# Minibinder mutations against a DUF2771 family protein from unclassified Jatrophihabitans

Target sequence: MTSWTRLRPRTPRLGRAAAAGAGLVTTAVLLTACNKPQPTVTMFTGNKSQAVSAQPPCTVLGSCQSESSKVGQIKAASGSQILVDVPKALADGGWIVAAFTSDGTKNTALTTPGASSSPIRGHHTVRLQVPDATTGSYYLQVTALKPSNQLTTWLVGVQLTQ

Starting binder: SKELIEHMKSIKQELIDKIEEQKKEGKSADEMVDTVIDVFEANREKINQLTGEKQDPYPQKIIAPDNPKLALANKLRLEVITDILKLIMSN

Backbone model:
């Protein structure tokens, strides 16, 4: 439960806690490689869609950094569905979607039926149920399961509507 | 319920055993991820039976929100996957 929900959205001044050595060098190289396109994930709610850019790759579960400018935002009604569409690389390698709430310091997994997925391979889409979250908002995190030594995630804030 | 909890413990133990053996065989982390996916796919029907809900996980159908066995299954599955991925990534 802890690893998936410990990836927190942060202000841009975040944590170089991963900094100790190789992580710092990897982060710098990633920034200089910004010209290389990163795959996007698309979320659909009703007639609207949101393309979402990947977060910086993470090599250690629990130490991942997020960039607030790359967090998608969508609005969805309680009890409606969100369709998640992923590129071929994720479909081939395996992916999973988790839902969680965050108060800015603590992430709590949502276990409401249909709010998360099992591991998915060979399929480009999954439909997720929008739960009745008590805070009026929550997050969806898509995780590519490969390469497993370099976790890539996509993060979307979902604002619940009446 | 107790039967669902014990089945998930069985899945977790199967994964631990397979991952430890695959590490000894020198398999890559990506090959071990395939094993995780394979084991969960192989157990889909039994989990559906234990929750009382016949689901197609791709695409998912509308799910009744008051199914506590399915909520428990979702929680346990996420916990197992998290623990096994940590095992795969450890040296």
């Amino acid at each position: 439960m802890t690893s998936w929900t410990r990836l927190r959205p942060r202000t841009p001044r975040l944590g170089r806690a991963a900094a100790a050595g190789a992580g710092l060098v990897t982060t710098a190289v990633l920034l200089t490689a910004c010209n290389k396109p990163q795959p996007t994930v698309t979320m659909f709610t009703g007639n609207k869609s949101q393309a979402v850019s990947a977060q910086p790759p993470c090599t250690v579960l629990g130490s991942c950094q997020s960039e607030s400018s790359k967090v998608g935002q969508i609005k969805a009604a309680s009890g409606s569905q969100i369709l998640v569409d992923v590129p071929k690389a994720l479909a081939d390698g395996g992916w999973i979607v988790a839902a969680f709430t965050s108060d800015g310091t603590k992430n709590t997994a949502l276990t409401t039926p249909g709010a998360s997925s099992s591991p998915i391979r060979g399929h480009h889409t999954v439909r997720l149920q929008v739960p009745d979250a008590t805070t009026g908002s929550y997050y969806l995190q898509v995780t590519a399961l490969k390469p497993s030594n370099q976790l890539t995630t996509w993060l979307v804030g979902v604002q619940l509507t009446q | 319920s107790k039967e669902l909890i014990e089945h998930m413990k069985s899945i977790k133990q199967e994964l631990i055993d397979k991952i430890e053996e695959q590490k000894k065989e020198g398999k890559s982390a990506d090959e071990m991820v395939d094993t995780v996916i394979d084991v969960f796919e192989a157990n889909r029907e039994k989990i559906n039976q234990l929750t009382g809900e016949k689901q197609d996980p791709y695409p998912q159908k509308i799910i009744a929100p008051d199914n506590p066995k399915l909520a428990l299954a979702n929680k346990l599955r996420l916990e197992v996957i998290t623990d096994i991925l940590k095992l795969i990534m450890s040296n």

None of these binders has been made or assayed; all structures and binding effects are predictions.

## Y58E/Q60R/L78P

Y58E/Q60R/L78P is a poorer predicted binder than the starting design, which remains the template. Binder Tyr58 rests against target Ile120 and His123, Gln60 grazes target Arg127, and Leu78 meets target Trp4. None of their replacements holds a lasting contact. Losing an aromatic ring and putting proline into helix 3 are both plausible costs.

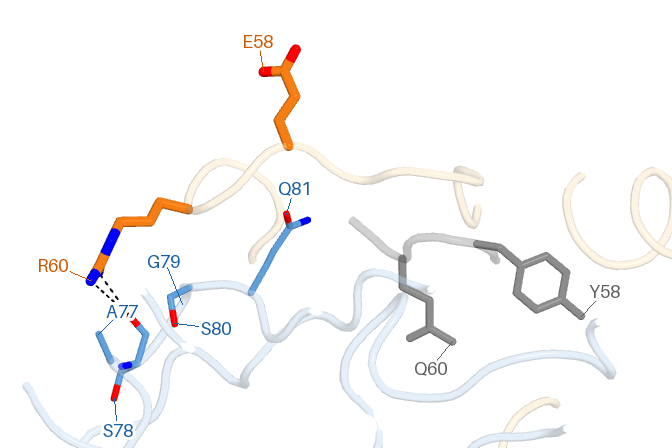
Q60R and Y58E near target Ala77 to Gln81, with the old binder overlaid on the new pose, old side chains gray, new ones orange and target residues blue. The close-ups each come from a single predicted structure, whose polar contacts are dashed; the description keeps to bonds found in a majority of the models.

## I37M

I37M leaves predicted binding about level and is not kept. In helix 2, Ile37 contacts target Arg121 and Leu145. The more flexible methionine keeps Arg121 but trades Leu145 for Pro119 and Ile120 as the binder repositions, apparently an even exchange.

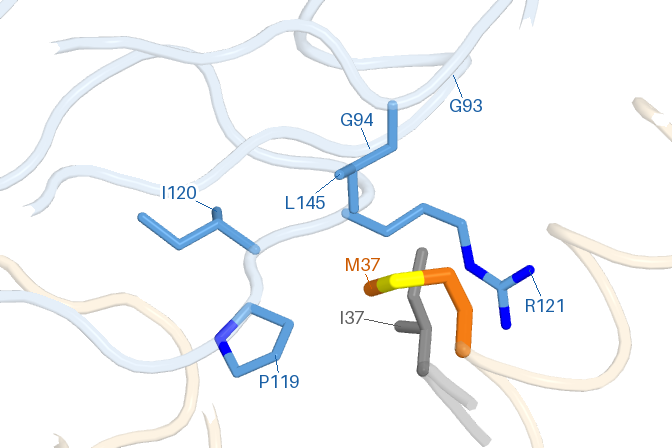
I37M with target Pro119, Ile120, Arg121 and Leu145.

## A29K/E31D/M89L

The predicted effect of A29K/E31D/M89L is positive, and this candidate becomes the template. Lys29 only brushes target Ser148, as alanine did, and position 31 stays off the interface. Leu89 exchanges methionine's contact with target Thr59 for light ones with Leu61, Ser148 and Leu151. Binder Asn74 gains a hydrogen bond to the target Thr111 backbone, and binder Lys86 reaches target Leu61. These modest changes single out no mutation as the cause.

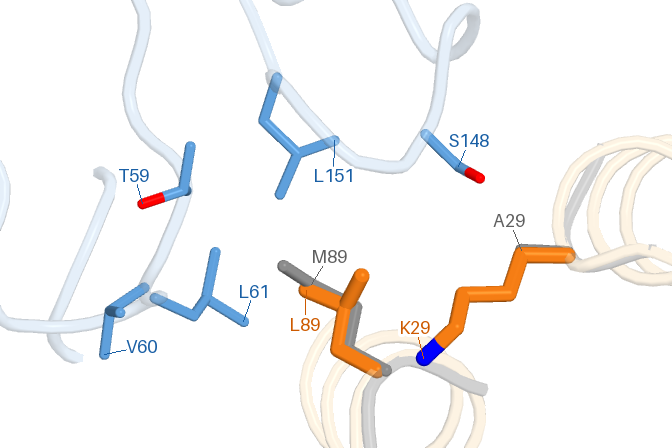
M89L and A29K with target Thr59, Leu61, Ser148 and Leu151.

## P59D/I63P

With P59D/I63P, the candidate is expected to be a stronger binder, and both loop mutations enter the template. Pro59 lay against target Val126, whereas Asp59 forms a salt bridge with target Arg127. Pro63, which has no amide hydrogen, loses isoleucine's backbone hydrogen bond to target Gln129.

Binder Tyr58 now pairs backbone to backbone with target Arg127, and the Lys29 backbone bonds to target Ser148, though the new Asn74 bond disappears. Better pairing with the target strand may explain the gain, but neither mutation is isolated.

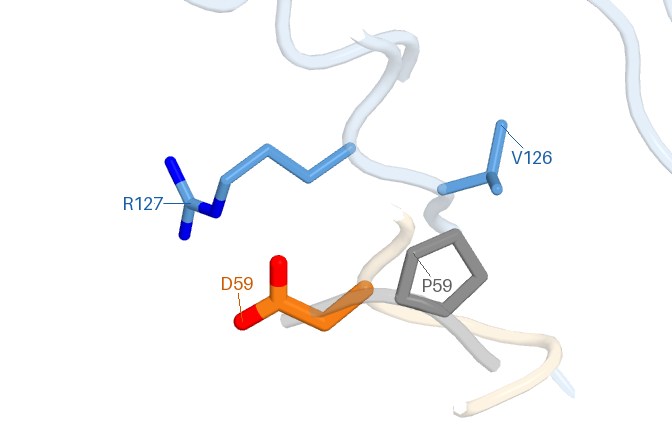
P59D with target Val126 and Arg127.

## D34A/F40Y/P57L

D34A/F40Y/P57L is a far poorer predicted binder and is dropped. No reliable bound arrangement emerges, so only the old contacts can be read. Binder Asp34 forms salt bridges with target Arg121 and Lys146, Phe40 covers target Pro119, and Pro57 skims target Ile120 and Val126. The lost charge, the added hydroxyl or a looser loop could each contribute.

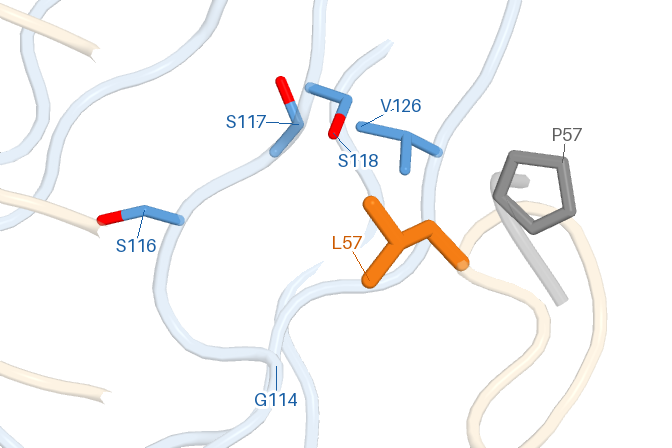
P57L with target Gly114, Ser116, Ser117, Ser118 and Val126.

## D31E/K61P

For D31E/K61P the predicted effect is negative, so the template stands. Position 31 again makes no lasting contact. Binder Lys61 touched target Gln81, while Pro61 moves against target Arg127. The Tyr58 backbone bond and Asp59 contact with that arginine both vanish, as does binder Gln60's contact with target Gly114. Proline may bend the loop away from its strand pairing.

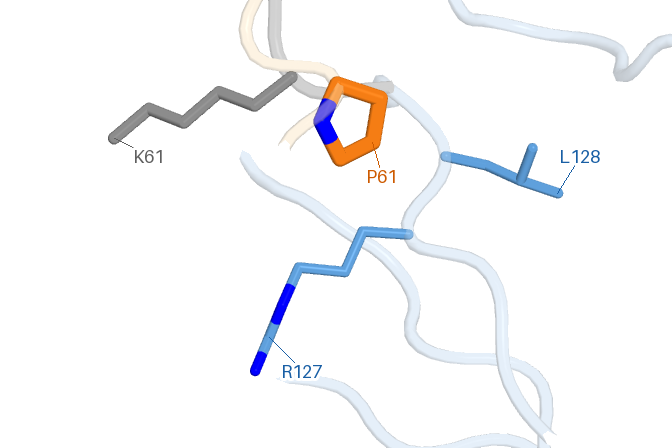
K61P with target Arg127 and Leu128, the old binder overlaid on the new pose.

## I81V

I81V is expected to be a weaker binder and is set aside. This helix 3 position meets target Ile96 and Pro119 with either side chain, but valine is one carbon smaller and probably fills the nonpolar site less well. The binder loop also loses contact with target Gln81 and Pro113.

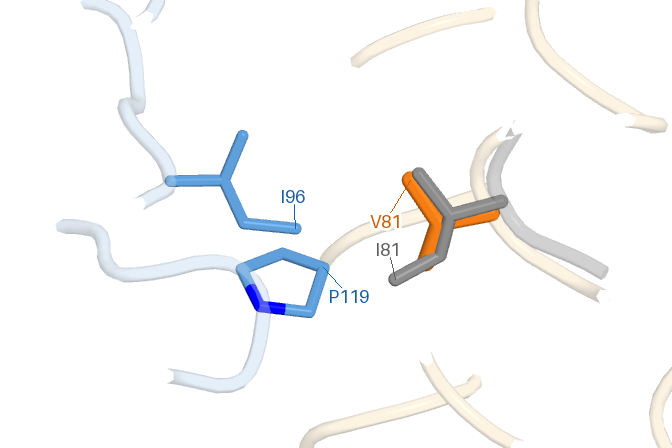
I81V with target Ile96 and Pro119.

## P57T/A71L/K86E

The predicted effect of P57T/A71L/K86E is strongly negative, and none is retained. Thr57 loses proline's faint contacts. Leu71 extends alanine's contact with target Pro113 to Thr111 and Thr112. Glu86 leaves target Leu61 for a hydrogen bond with Ser3 and a salt bridge with Arg6.

Meanwhile, the binder's backbone bonds to target Ser148 and Arg127 from Lys29 and Tyr58 are lost, along with Asp59's contact with Arg127. The new contacts seem a poor substitute for these.

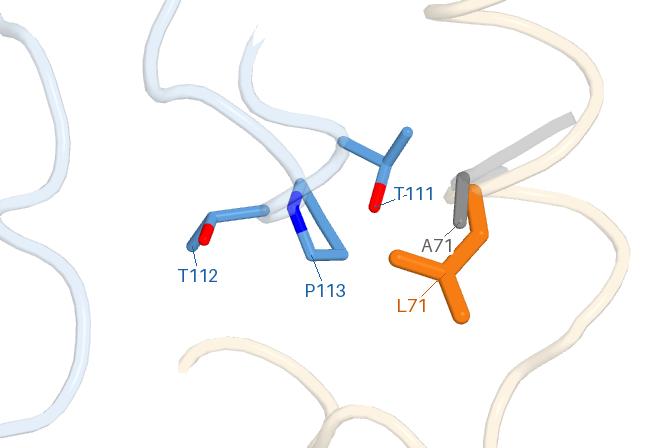
A71L with target Thr111, Thr112 and Pro113.

## D30L

D30L makes a much poorer predicted binder, so aspartate stays. In helix 2, Asp30 lies against target Lys146 and hydrogen-bonds to both the side chain and backbone of target Ser148. Leucine is similar in size but has no polar side-chain atoms, and it merely grazes target Pro147. Binder Lys29's bond to Ser148 and Glu41's salt bridge with target Arg121 also go, suggesting that Asp30 helps seat the whole helix.

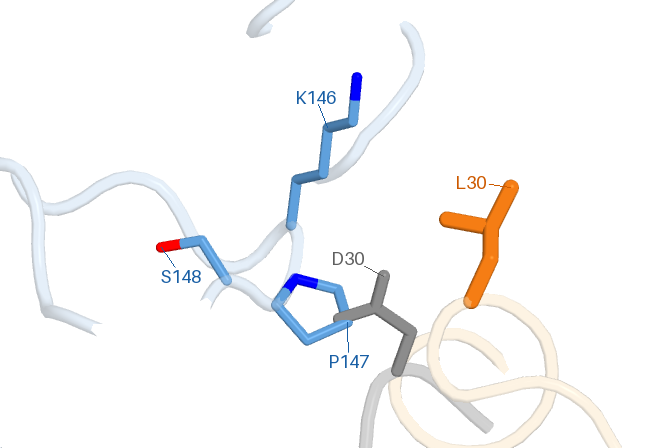
D30L with target Lys146, Pro147 and Ser148.

## Y58W/P65V/T82N

Y58W/P65V/T82N has a roughly neutral predicted effect and is not adopted. Trp58 keeps target His123 and the backbone bond to Arg127 but loses Ile120. Val65 gives up proline's slight touch on target Pro113, and Asn82 meets target Ser3 where threonine brushed Leu61. Gains and losses elsewhere in the binder loop appear to balance.

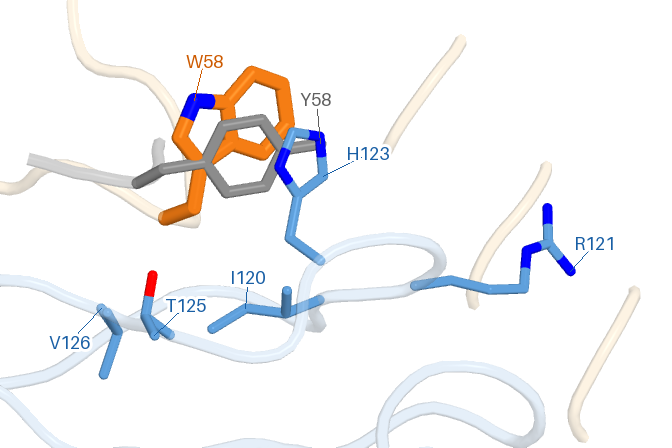
Y58W with target Ile120, Arg121, His123, Thr125 and Val126.

## P63L

P63L is a better predicted binder and becomes the template. Pro63 had no lasting partner, whereas leucine reaches target Tyr138, a suitable surface for a nonpolar side chain. The binder settles differently: Asp59 hydrogen-bonds to target Gln129 and Ile37 reaches target Pro119, while loop contacts with target Gln81, Pro113 and Gly114 lapse. The benefit may come from the new packing, from freeing the backbone, or from both.

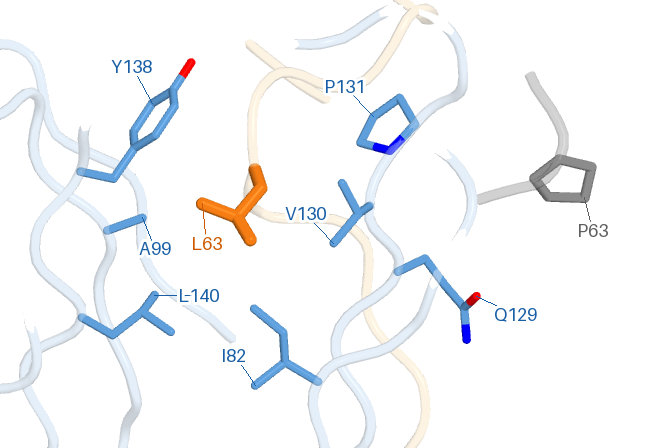
P63L with target Ala99, Pro131, Tyr138 and Leu140, the old binder overlaid on the new pose.

## I62L

With I62L, predicted binding hardly changes, and isoleucine is retained. Ile62 sits among target Val97, Ala98, Ala99, Ser117 and Leu128. Leucine swaps Ala98 and Ser117 for Ala115 and Ser116, so this largely nonpolar site seems to accept either shape.

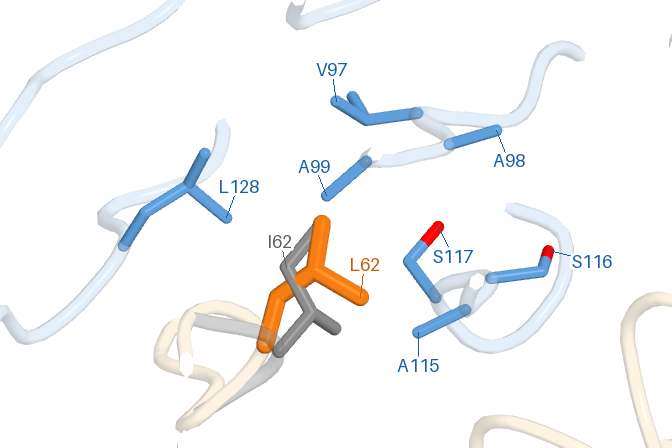
I62L with target Val97, Ala99, Ala115, Ser116 and Leu128.

## I62L/L78Y

I62L/L78Y is expected to bind about as well as the template, which stays. Leu62 sits much as in the previous candidate but keeps target Ala98. In this template, binder Leu78 lies against target Ala98, Phe100 and Gly114 to Ser116. Tyrosine preserves those contacts and adds target Leu61, but loses a backbone hydrogen bond to Ser116.

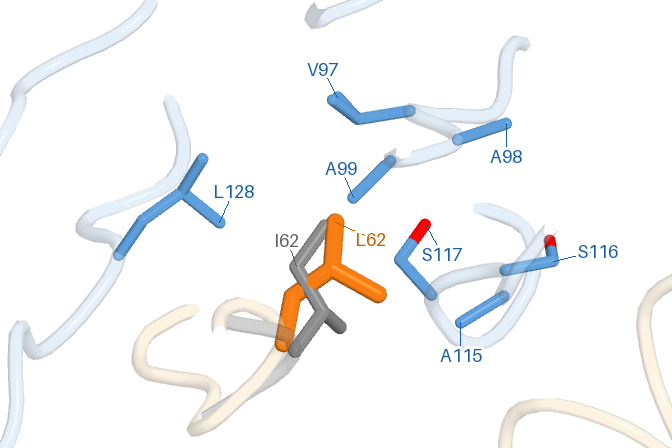
I62L with target Val97, Ala98, Ala99 and Leu128.

## L78F

The predicted effect of L78F is also neutral, and it is not carried forward. Like tyrosine, phenylalanine adds target Leu61 to leucine's partners and loses the Ser116 bond. The site apparently has room for a ring without rewarding one.

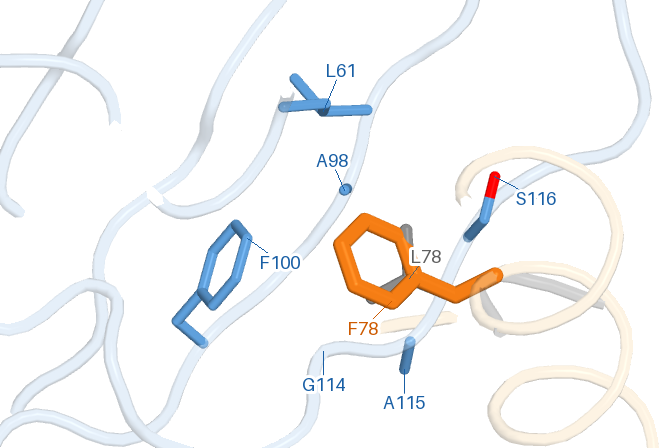
L78F with target Leu61, Ala98, Phe100 and Ser116.

## V33A/D34N/I62V

V33A/D34N/I62V is neither a better nor a poorer predicted binder, leaving the template unchanged. Ala33 loosens valine's contact with target Leu145 and Lys146. Asn34 replaces aspartate's salt bridges with a hydrogen bond to target Arg121. Val62 withdraws from target Val97 to Ala99 and Leu128, touching Ala115 to Ser117.

Binder Lys29 and Asp30 lose backbone-mediated bonds to target Ser148, though the side-chain bond between Asp30 and Ser148 survives. New contacts from binder Leu63 to target Ala99, and from Leu89 to target Pro147 and Gln150, may compensate.

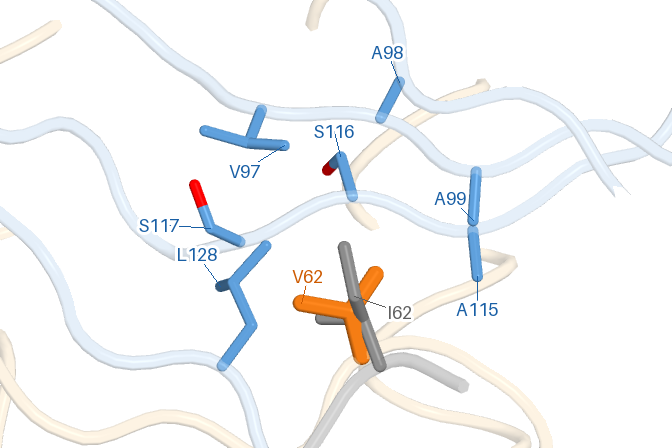
I62V with target Val97, Ala115, Ser116, Ser117 and Leu128.

## D38E/Y58F

Predicted binding is about the same with D38E/Y58F, and neither is kept. Glu38 only grazes target Arg121, losing aspartate's salt bridge, perhaps tolerably because binder Asp34 and Glu41 also serve that arginine. Phe58 loses target Ile120 but keeps His123 and the backbone bond to Arg127, so tyrosine's hydroxyl looks dispensable.

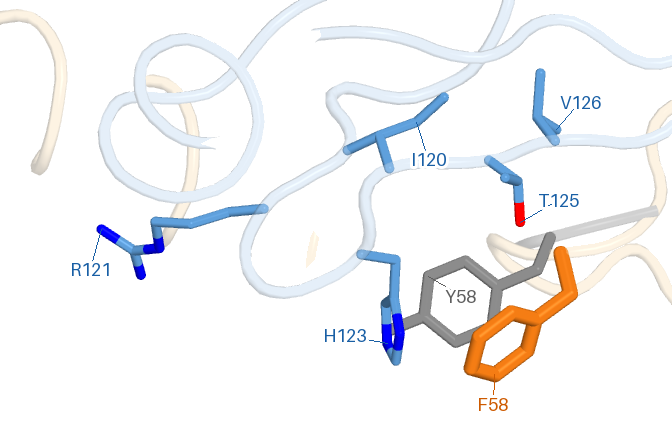
Y58F with target Ile120, Arg121, His123, Thr125 and Val126.

## The final design

The best design is the P63L candidate, carrying A29K/E31D/P59D/I63L/M89L relative to the start. It is a far better predicted binder, with a confidently modelled interface.

Final binder: SKELIEHMKSIKQELIDKIEEQKKEGKSKDDMVDTVIDVFEANREKINQLTGEKQDPYDQKILAPDNPKLALANKLRLEVITDILKLILSN

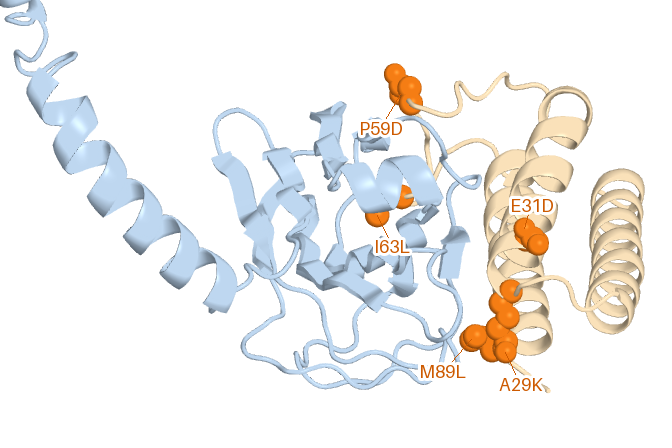
The final complex, with the target pale blue, the binder pale orange and side chains that differ from the start as orange spheres.

## What the target wants

On binder helix 2, the predictions favor Asp30 for hydrogen bonding to target Ser148, and strongly disfavor leucine there. Asp34, Asp38 and Glu41 face target Arg121, although candidates with Asn34 or Glu38 hold level. Position 37 accepts isoleucine or methionine.

In the binder loop, they favor backbone pairing with target Arg127 and Gln129. The preferred pattern is an aromatic residue at 58 beside target His123, aspartate at 59, a branched nonpolar residue at 62, and leucine over proline at 63 against target Tyr138. On helix 3, position 78 takes leucine or an aromatic ring near target Phe100, while 81 prefers isoleucine to valine against target Ile96 and Pro119.

Proline at binder positions 61 or 78 and replacement of Pro57 are best treated with caution. Each appears only in poorer predicted binders, though always alongside other mutations.